The target is a PilZ domain-containing protein from Acetobacter, possibly a single domain of it, and the binder is a 112-residue nanobody. Structures and binding effects here all come from computation, and none should be taken as a laboratory result.

Target sequence: MEAVALMRTRYDRPRNNQTDSLLQFDSVQPSYEHSHEGMRVRRLRGFDSRTGHFPARIGDQCRLAFSAGGVALSARGATLQDVVRVVYLVKDASKLSSCGSFASDALGANRPATTVLVVEKFDRPEIEIELELIARIPEHALSA

Starting nanobody: EVQLVESGGGLVQAGGSLRLSCVASGIDISNDLLAWYRQPPGNERDWVATIVGSSKLYADSVKGRFTVSRDNAKNTLYLQMNSLEPEDTATYYCWDLQYDIWGQGTLVTVSS

A model of the two together, with the target as the first chain:
């Protein structure tokens, strides 16, 4: 069995005495993981990349998280049409219906499998949703 | 046409049971995230239960009393409601995340 390639996230940075408002700790790049079953993109969070702020509504966070997912996949030669599973990490499952139109718009005709994980909290209280995407590796993109 | 159609609602006394059905047509719901929501008279729509894969999630107010399930062969989502209370009175809707579609609703009235 081949080893899974795991990209480190910026959330592993050493602690320091800087102010807690520093955007870099919470705006780190999504992490990638390769496995025999495909590529996993983790820690997709819906914040405004210009300001680092998270929209208050879960639906707006969902839209931005999917957009970030598309960008992350394109860097590896894939698209949201290659996604075979979406993992929704949410604090409040009751709000998932607010994400439906944005998920449908982002995925288009693609209908991946879905996992929902209800988490007690995120590392920042304003985060309502985080996504993980599992995508098939495009035929010519990767050998690992 | 693509649609979800709820049925099985009606009038029931407190302590009673009902089973709601949500039949999908024009789409295959086998691998979808499906949920039940309810709208009490004069109130906003509240989440009831979600099923995805083998996982089931419930609102605290219905946990232990309601069971969500799915029959993929019949393309149907179910909600088994036991130990009904007057506070369960609402129009119940099913929702499919992947297609972002709602049913028209089925009314459940629980009398004291």
């Amino acid at each position: 069995m081949e080893a899974v390639a795991l990209m480190r996230t910026r959330y592993d940075r050493p602690r320091n005495n800087q102010t807690d408002s520093l955007l870099q700790f919470d705006s780190v790049q999504p992490s990638y993981e390769h496995s025999h079953e495909g590529m996993r993109v983790r820690r997709l969070r819906g914040f405004d990349s210009r300001t680092g702020h998270f929209p208050a509504r879960i639906g707006d966070q969902c839209r931005l998280a999917f957009s970030a997912g598309g960008v992350a996949l394109s860097a590896r030669g894939a698209t949201l049409q290659d996604v075979v599973r979406v993992v929704y990490l949410v604090k409040d499952a009751s709000k998932l219906s607010s994400c439906g139109s944005f998920a449908s718009d982002a995925l288009g005709a693609n209908r991946p499998a879905t996992t929902v994980l209800v988490v007690e909290k995120f590392d920042r209280p304003e985060i309502e949703i985080e996504l993980e995407l599992i995508a098939r590796i495009p035929e010519h993109a990767l050998s690992a | 046409e693509v649609q979800l159609v709820e049925s099985g609602g009606g009038l029931v006394q407190a302590g009673g049971s009902l089973r709601l059905s949500c039949v999908a047509s024009g789409i295959d719901i086998s691998n979808d995230l499906l949920a039940w929501y309810r709208q009490p008279p004069g109130n906003e729509r509240d989440w009831v239960a979600t099923i995805v894969g083998s996982s089931k999630l419930y609102a605290d107010s219905v946990k232990g009393r309601f069971t969500v399930s799915r029959d993929n062969a019949k393309n149907t989502l179910y909600l088994q409601m036991n130990s009904l209370e007057p506070e369960d009175t609402a129009t119940y809707y099913c929702w499919d995340l992947q297609y972002d579609i709602w049913g028209q609703g089925t009314l459940v009235t629980v009398s004291s």

Residues are numbered consecutively along each chain, not by an antibody scheme. The starting design sits across a helical stretch of the target and the strands beside it. Its framework residues Tyr37, Trp47 and Trp102 meet the helical part around Ala93, Ser94 and Ser97. Leu33 in CDR1, with Val52 and Leu57 in CDR2, lies along the target strand carrying Thr114, Val116 and Val118. CDR3 spans both regions and reaches the target's Tyr88 and the loop at Arg111 and Pro112. This design is the current lead until another outranks it.

What happens when we change Leu97 to Met in the binder's CDR3? Predicted binding is unchanged. Methionine rests against the target's Tyr88 as leucine does, so a flexible hydrophobic chain of similar size seems able to do the same job. The binder's Leu57 loses touch with the target's Val118 at no evident cost, and we keep the starting design.

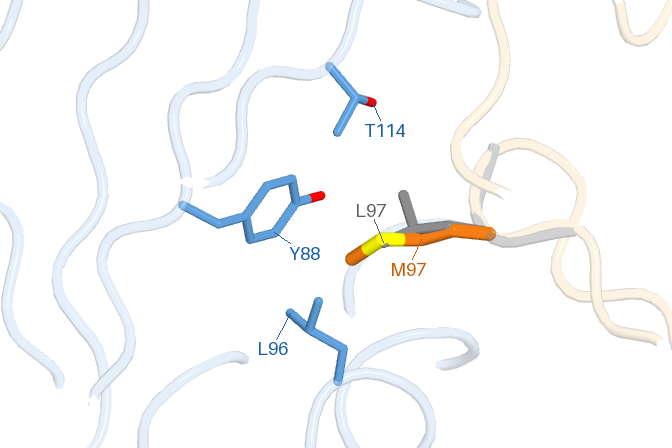
Leu97 to Met near the target's Tyr88, Leu96 and Thr114, with the old side chain overlaid in gray, the new one in orange and target residues in blue. Dashes in these pictures mark polar contacts in a single prediction; the discussion ignores those that don't recur across predictions.

How does Leu33 to Tyr fare in CDR1? This design is predicted to bind worse. Leucine lies against the target's Thr114 and Val116, whereas tyrosine keeps Val116 and trades Thr114 for Leu96. The pose shifts, and the binder's Trp47, Val52 and Leu57 lose their contacts with the target's Ala93, Thr114 and Val118, respectively. The ring probably fits only by displacing the binder.

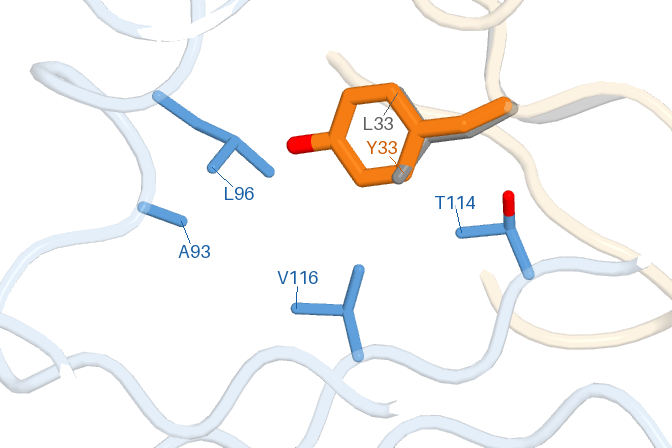
Leu33 to Tyr, overlaid, with the target's Ala93, Leu96, Thr114 and Val116.

What does Ser55 to Ile do in CDR2? It is expected to make a stronger binder. Neither residue holds a consistent contact with the target, so the contacts do not explain the gain. This design becomes the current lead, and Ile55 is carried forward.

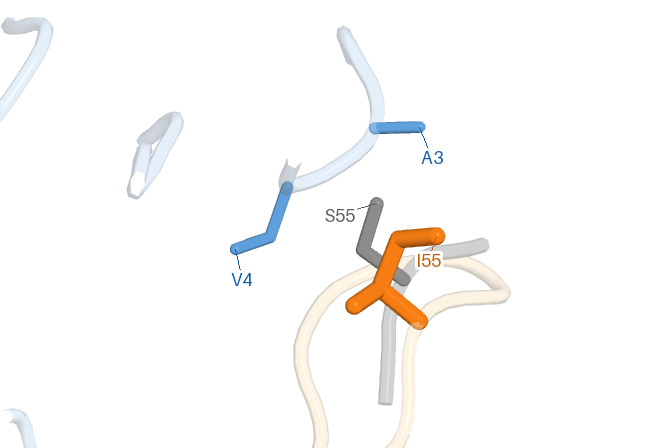
Ser55 to Ile, with the target's Ala3 and Val4.

And Leu57 to Gly, in the same loop? Predicted binding is sharply reduced. Leucine only grazes the target's Ala93 and Val118, yet with glycine the binder can no longer be placed reliably. Glycine removes the hydrophobic side chain and frees the backbone, and either change might unsettle CDR2.

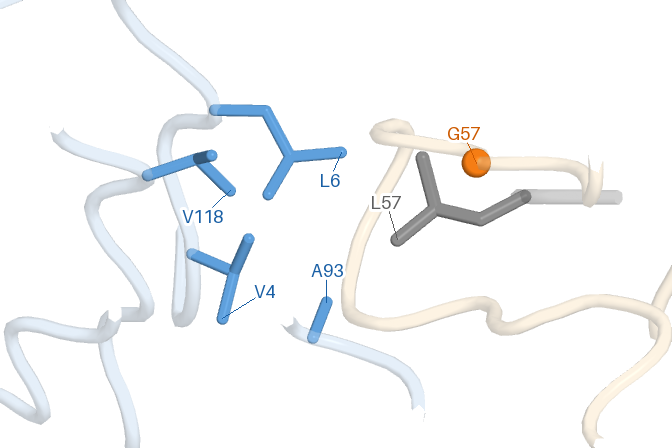
Leu57 to Gly, with the target's Val4, Leu6, Ala93 and Val118.

What comes of Ile55 to Tyr? The design ranks worse. Tyrosine reaches Ala3, near the start of the target chain, where isoleucine has no regular partner. An added contact need not be a useful one, and a large ring with a polar tip may suit this spot less than a compact aliphatic group.

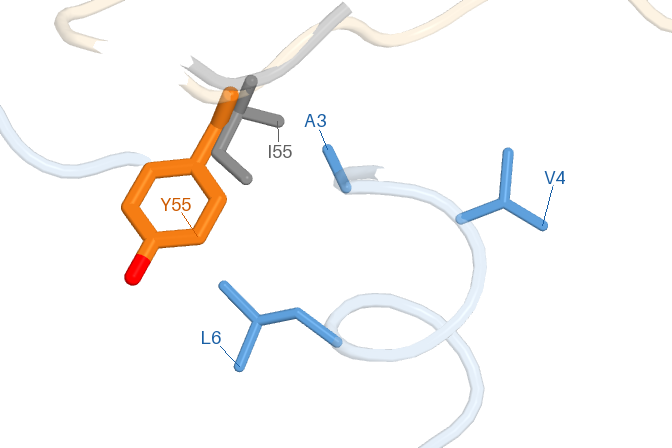
Ile55 to Tyr, with the target's Ala3, Val4 and Leu6.

Where does Ile55 to Leu leave us? The substitution is predicted to be tolerated, with no gain. Leucine brushes the target's Val116, while isoleucine makes no lasting contact. These isomers differ in where they branch, so size and hydrophobicity seem to count for more here than exact shape. Ile55 stays.

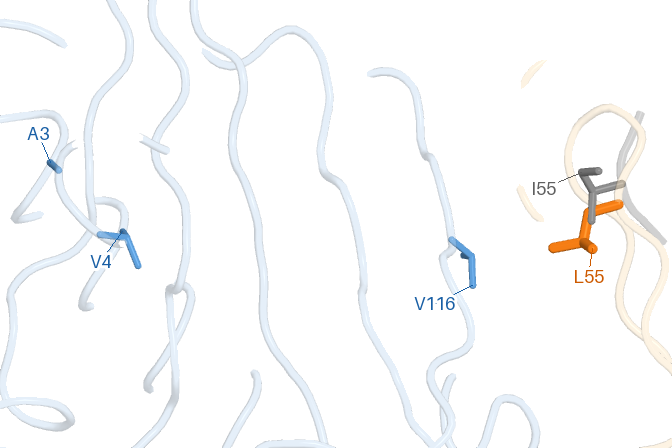
Ile55 to Leu, with the target's Ala3, Val4 and Val116.

How about Leu57 to Phe? This is expected to be a much weaker binder. Leucine's light touch on the target's Ala93 and Val118 gives way to a complex too uncertain to interpret. Since both glycine and phenylalanine do badly, the position appears to need a side chain of about leucine's size and shape.

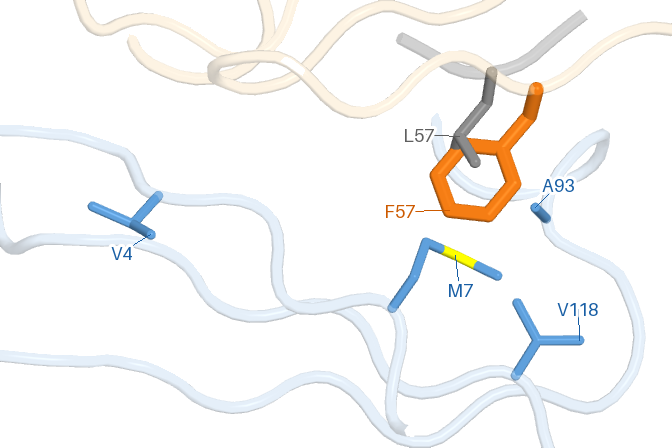
Leu57 to Phe, with the target's Val4, Met7, Ala93 and Val118.

Back in CDR3, what is the effect of Gln98 to Thr? Predicted binding is reduced. In the current lead, glutamine hydrogen-bonds to the target's Thr114. Threonine leans on the target's Arg111 and lacks that bond, plausibly because it is too short to reach.

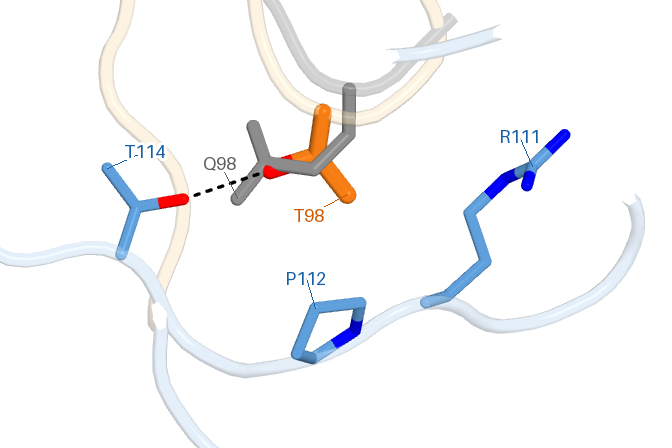
Gln98 to Thr, with the target's Arg111, Pro112 and Thr114.

What if the substitution is Gln98 to Asp? The design ranks far worse and finds no dependable position on the target. Aspartate is shorter than glutamine, negatively charged and unable to donate a side-chain hydrogen bond. Any of these could keep it from replacing the link to the target's Thr114.

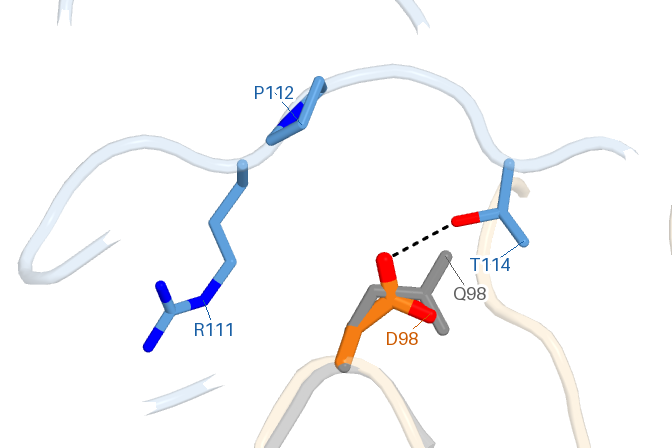
Gln98 to Asp, with the target's Arg111, Pro112 and Thr114.

What follows from Val52 to Ser in CDR2? This design is predicted to bind better. Valine only skims the target's Thr114, whereas serine hydrogen-bonds to its backbone. The binder's Asn31 also gains a contact with the target's Ala113 and a backbone-to-backbone bond with Thr114, and Gln98 settles against the target's Arg111. A small hydroxyl side chain likely lets the loops approach the strand and satisfy its exposed polar groups. Ser52 joins Ile55 in the current lead.

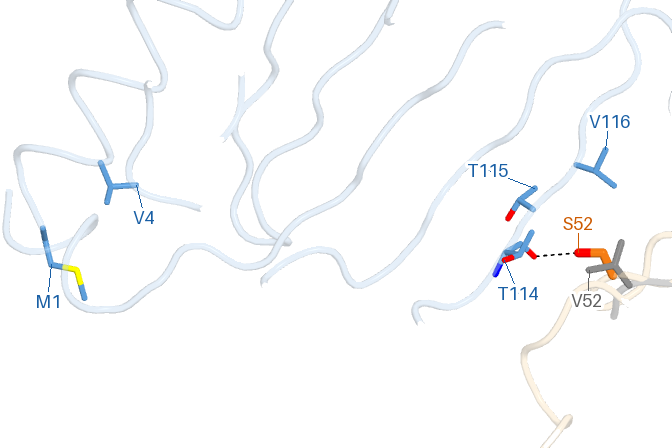
Val52 to Ser, with the target's Thr114, Thr115 and Val116.

How does the binder respond to Leu97 to Phe? The substitution is predicted to be severely damaging. Leucine sits against the target's Tyr88, but with phenylalanine no trustworthy complex emerges. Given that methionine is tolerated, the space probably accepts a pliable chain more readily than a broad, rigid ring.

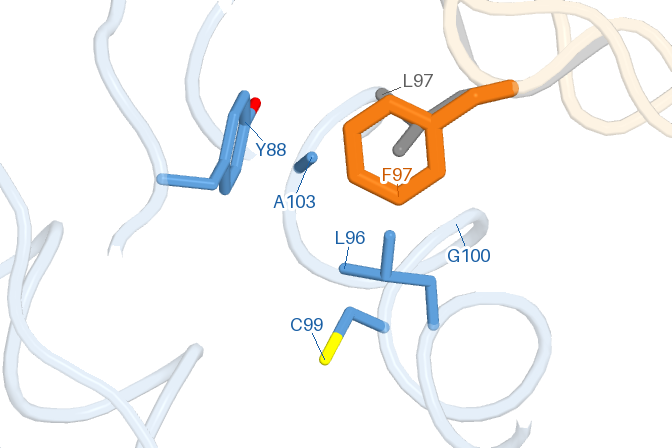
Leu97 to Phe, with the target's Tyr88, Leu96, Cys99, Gly100 and Ala103.

And what of Leu33 to Phe? It is predicted to bind far worse. Leucine's fit against the target's Thr114 and Val116 is replaced by an uncertain placement of the whole binder. Phenylalanine has no hydroxyl, so the ring itself is the likely difficulty it shares with tyrosine.

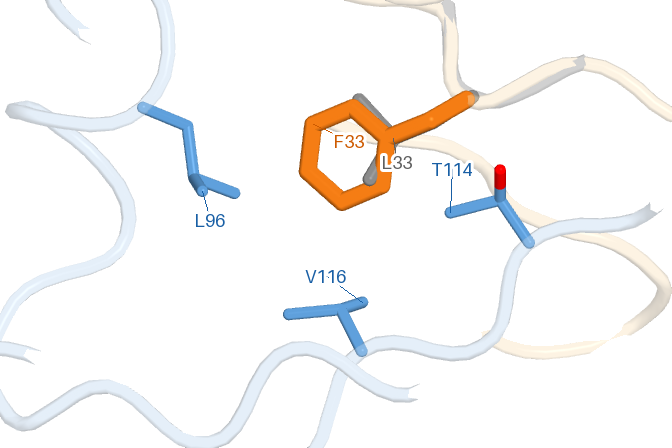
Leu33 to Phe, overlaid on the current lead's pose, with the target's Leu96, Thr114 and Val116.

What does Gln98 to His bring? Predicted binding is improved. In the current lead, glutamine touches the target's Arg111 and hydrogen-bonds to Thr114 and the Pro112 backbone, while its own backbone bonds to Arg111. Histidine keeps the bonds to Arg111 and Pro112 and nestles among the target's Val86, Tyr88, Leu107, Pro112 and Thr114. It adds a hydrogen bond to Tyr88 and, through its backbone, one to Ser104.

The target's Thr114 loses its bond to this position but gains bonds from the binder's Ser52 and Leu33 backbone. A flat ring with polar nitrogens seems well suited to a pocket that is partly hydrophobic and partly polar. His98 is carried forward in the current lead.

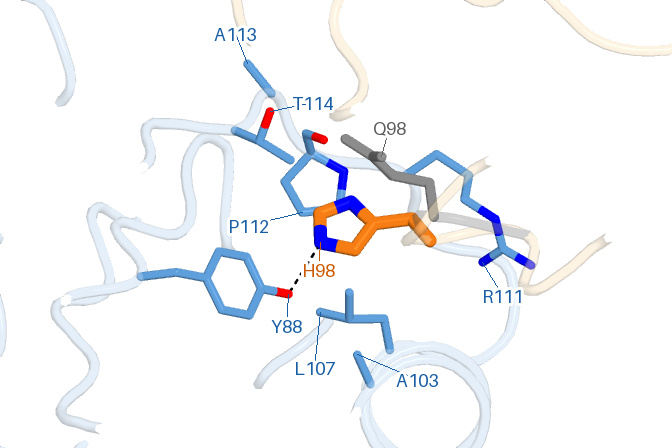
Gln98 to His, with the target's Tyr88, Leu107, Arg111, Pro112 and Thr114.

In CDR1, how does Asn31 to Leu compare? It ranks about level with the current lead, which we keep. Both residues touch the target's Ala113 and make the backbone-to-backbone bond with Thr114. That bond needs no particular side chain, which may be why the amide is dispensable.

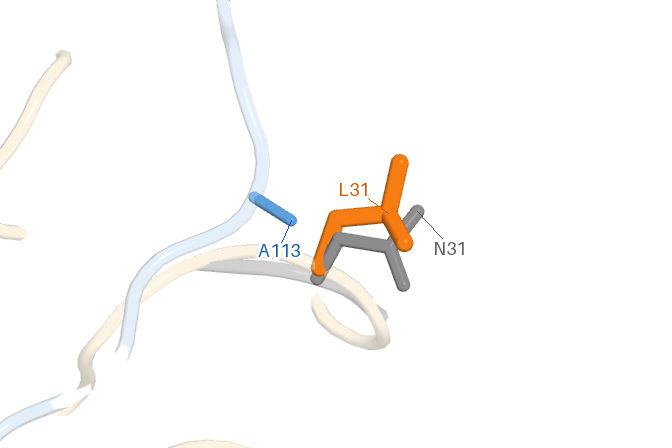
Asn31 to Leu, with the target's Ala113.

What happens with Asp100 to His in CDR3? Predicted binding is essentially unchanged. Histidine still lies against the target's helical Gly100 and Ser101 but lacks aspartate's hydrogen bond to the Ser101 backbone. Neither that bond nor the negative charge appears essential, though with nothing gained Asp100 stays.

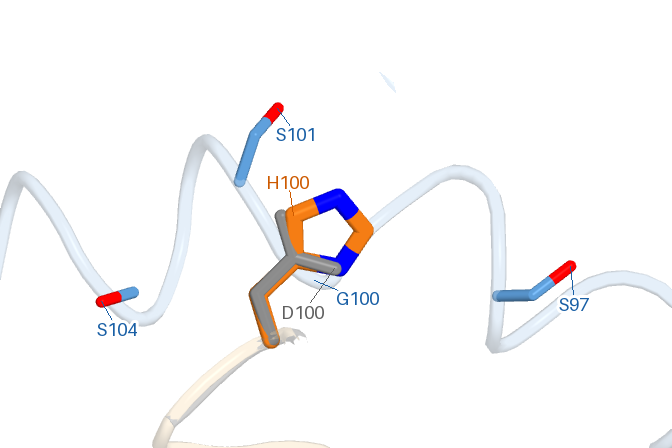
Asp100 to His, with the target's Ser97, Gly100, Ser101 and Ser104.

How does Asn31 to Ile turn out? It is predicted to be tolerated, leaving the current lead in place. Isoleucine keeps the contact with the target's Ala113 and the backbone bond to Thr114. As with leucine, the main chain seems to be doing the work.

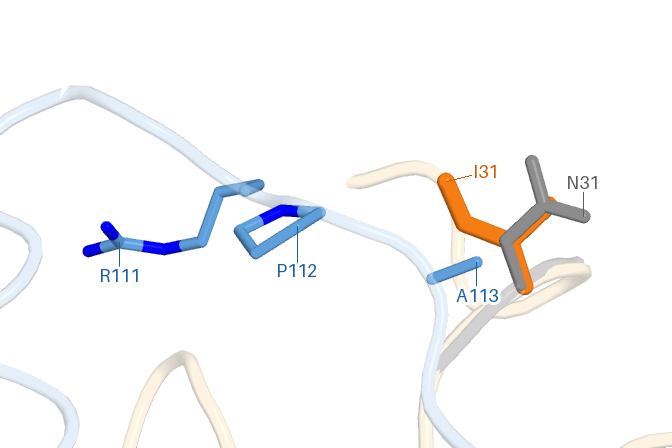
Asn31 to Ile, with the target's Arg111, Pro112 and Ala113.

What should we expect of His98 to Asp? The design is expected to be a far weaker binder. Histidine fills the pocket around the target's Val86, Tyr88 and Leu107, while aspartate again yields no credible complex. Despite the target's nearby Arg111, a short carboxylate probably fills this pocket poorly and is costly to bury.

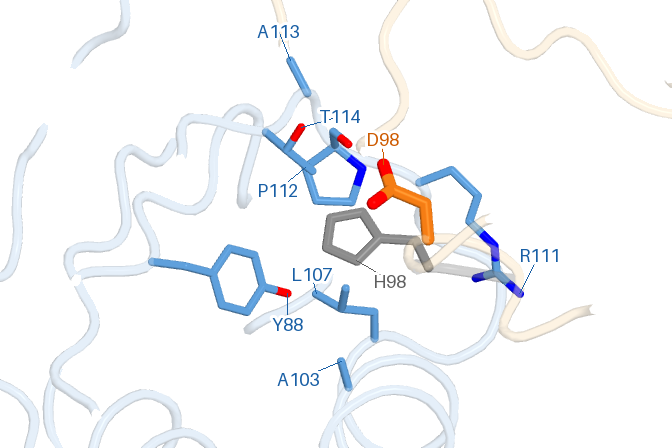
His98 to Asp, overlaid on the current lead's pose, with the target's Tyr88, Leu107, Arg111, Pro112 and Thr114.

And how does Leu33 to Met fare? Predicted binding is greatly reduced. Methionine keeps leucine's contacts with the target's Thr114 and Val116 and adds Leu96, but the backbone bond to Thr114 disappears. The binder's Ile55 loses the contact it now has with the target's Val116, and His98 loses its contact with Val86 and its bond to Tyr88. Like the aromatic residues, methionine reaches farther than leucine, and that length may push the interface out of alignment.

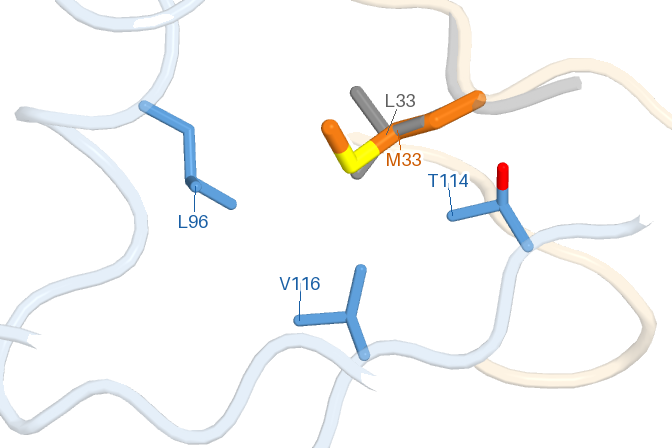
Leu33 to Met, overlaid, with the target's Leu96, Thr114 and Val116.

The best design overall combines Val52 to Ser, Ser55 to Ile and Gln98 to His. It is predicted to bind far better than the starting nanobody, and its interface is modelled with confidence.

Final nanobody: EVQLVESGGGLVQAGGSLRLSCVASGIDISNDLLAWYRQPPGNERDWVATISGSIKLYADSVKGRFTVSRDNAKNTLYLQMNSLEPEDTATYYCWDLHYDIWGQGTLVTVSS

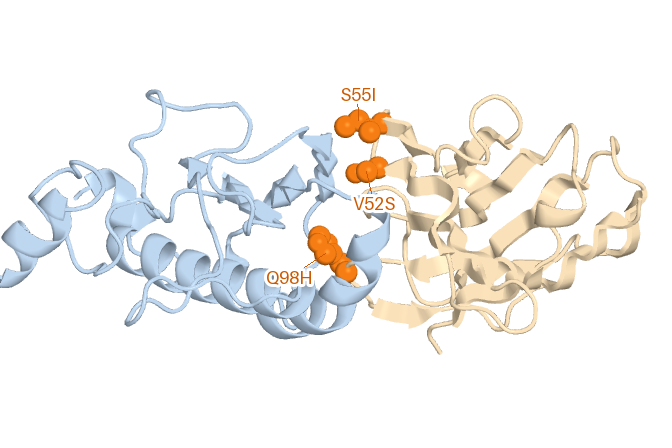
The final complex, with the target in pale blue, the binder in pale orange and the side chains that differ from the start as orange spheres.

So what does this target want from a binder? The predictions favor histidine at binder position 98, combining hydrophobic contact with hydrogen bonding in the pocket by the target's Tyr88. They also favor hydrogen bonds to the target's Thr114, from serine at binder position 52 and the backbone at 31 and 33. Alongside these, they prefer leucine at 33 and 57 against the strand's valines, leucine or methionine at 97 against Tyr88, and isoleucine or leucine at 55. The binder's Tyr37, Trp47, Trp95 and Trp102 hold the helical part of the site, though their importance is untested, while positions 31 and 100 accept the alternatives tried.

The predictions argue against aromatic rings at binder positions 33, 55, 57 and 97, methionine at 33, glycine at 57, and threonine or especially aspartate at 98. They favor closely fitting aliphatic side chains that leave the hydrogen bonds to the target's strand and pocket undisturbed.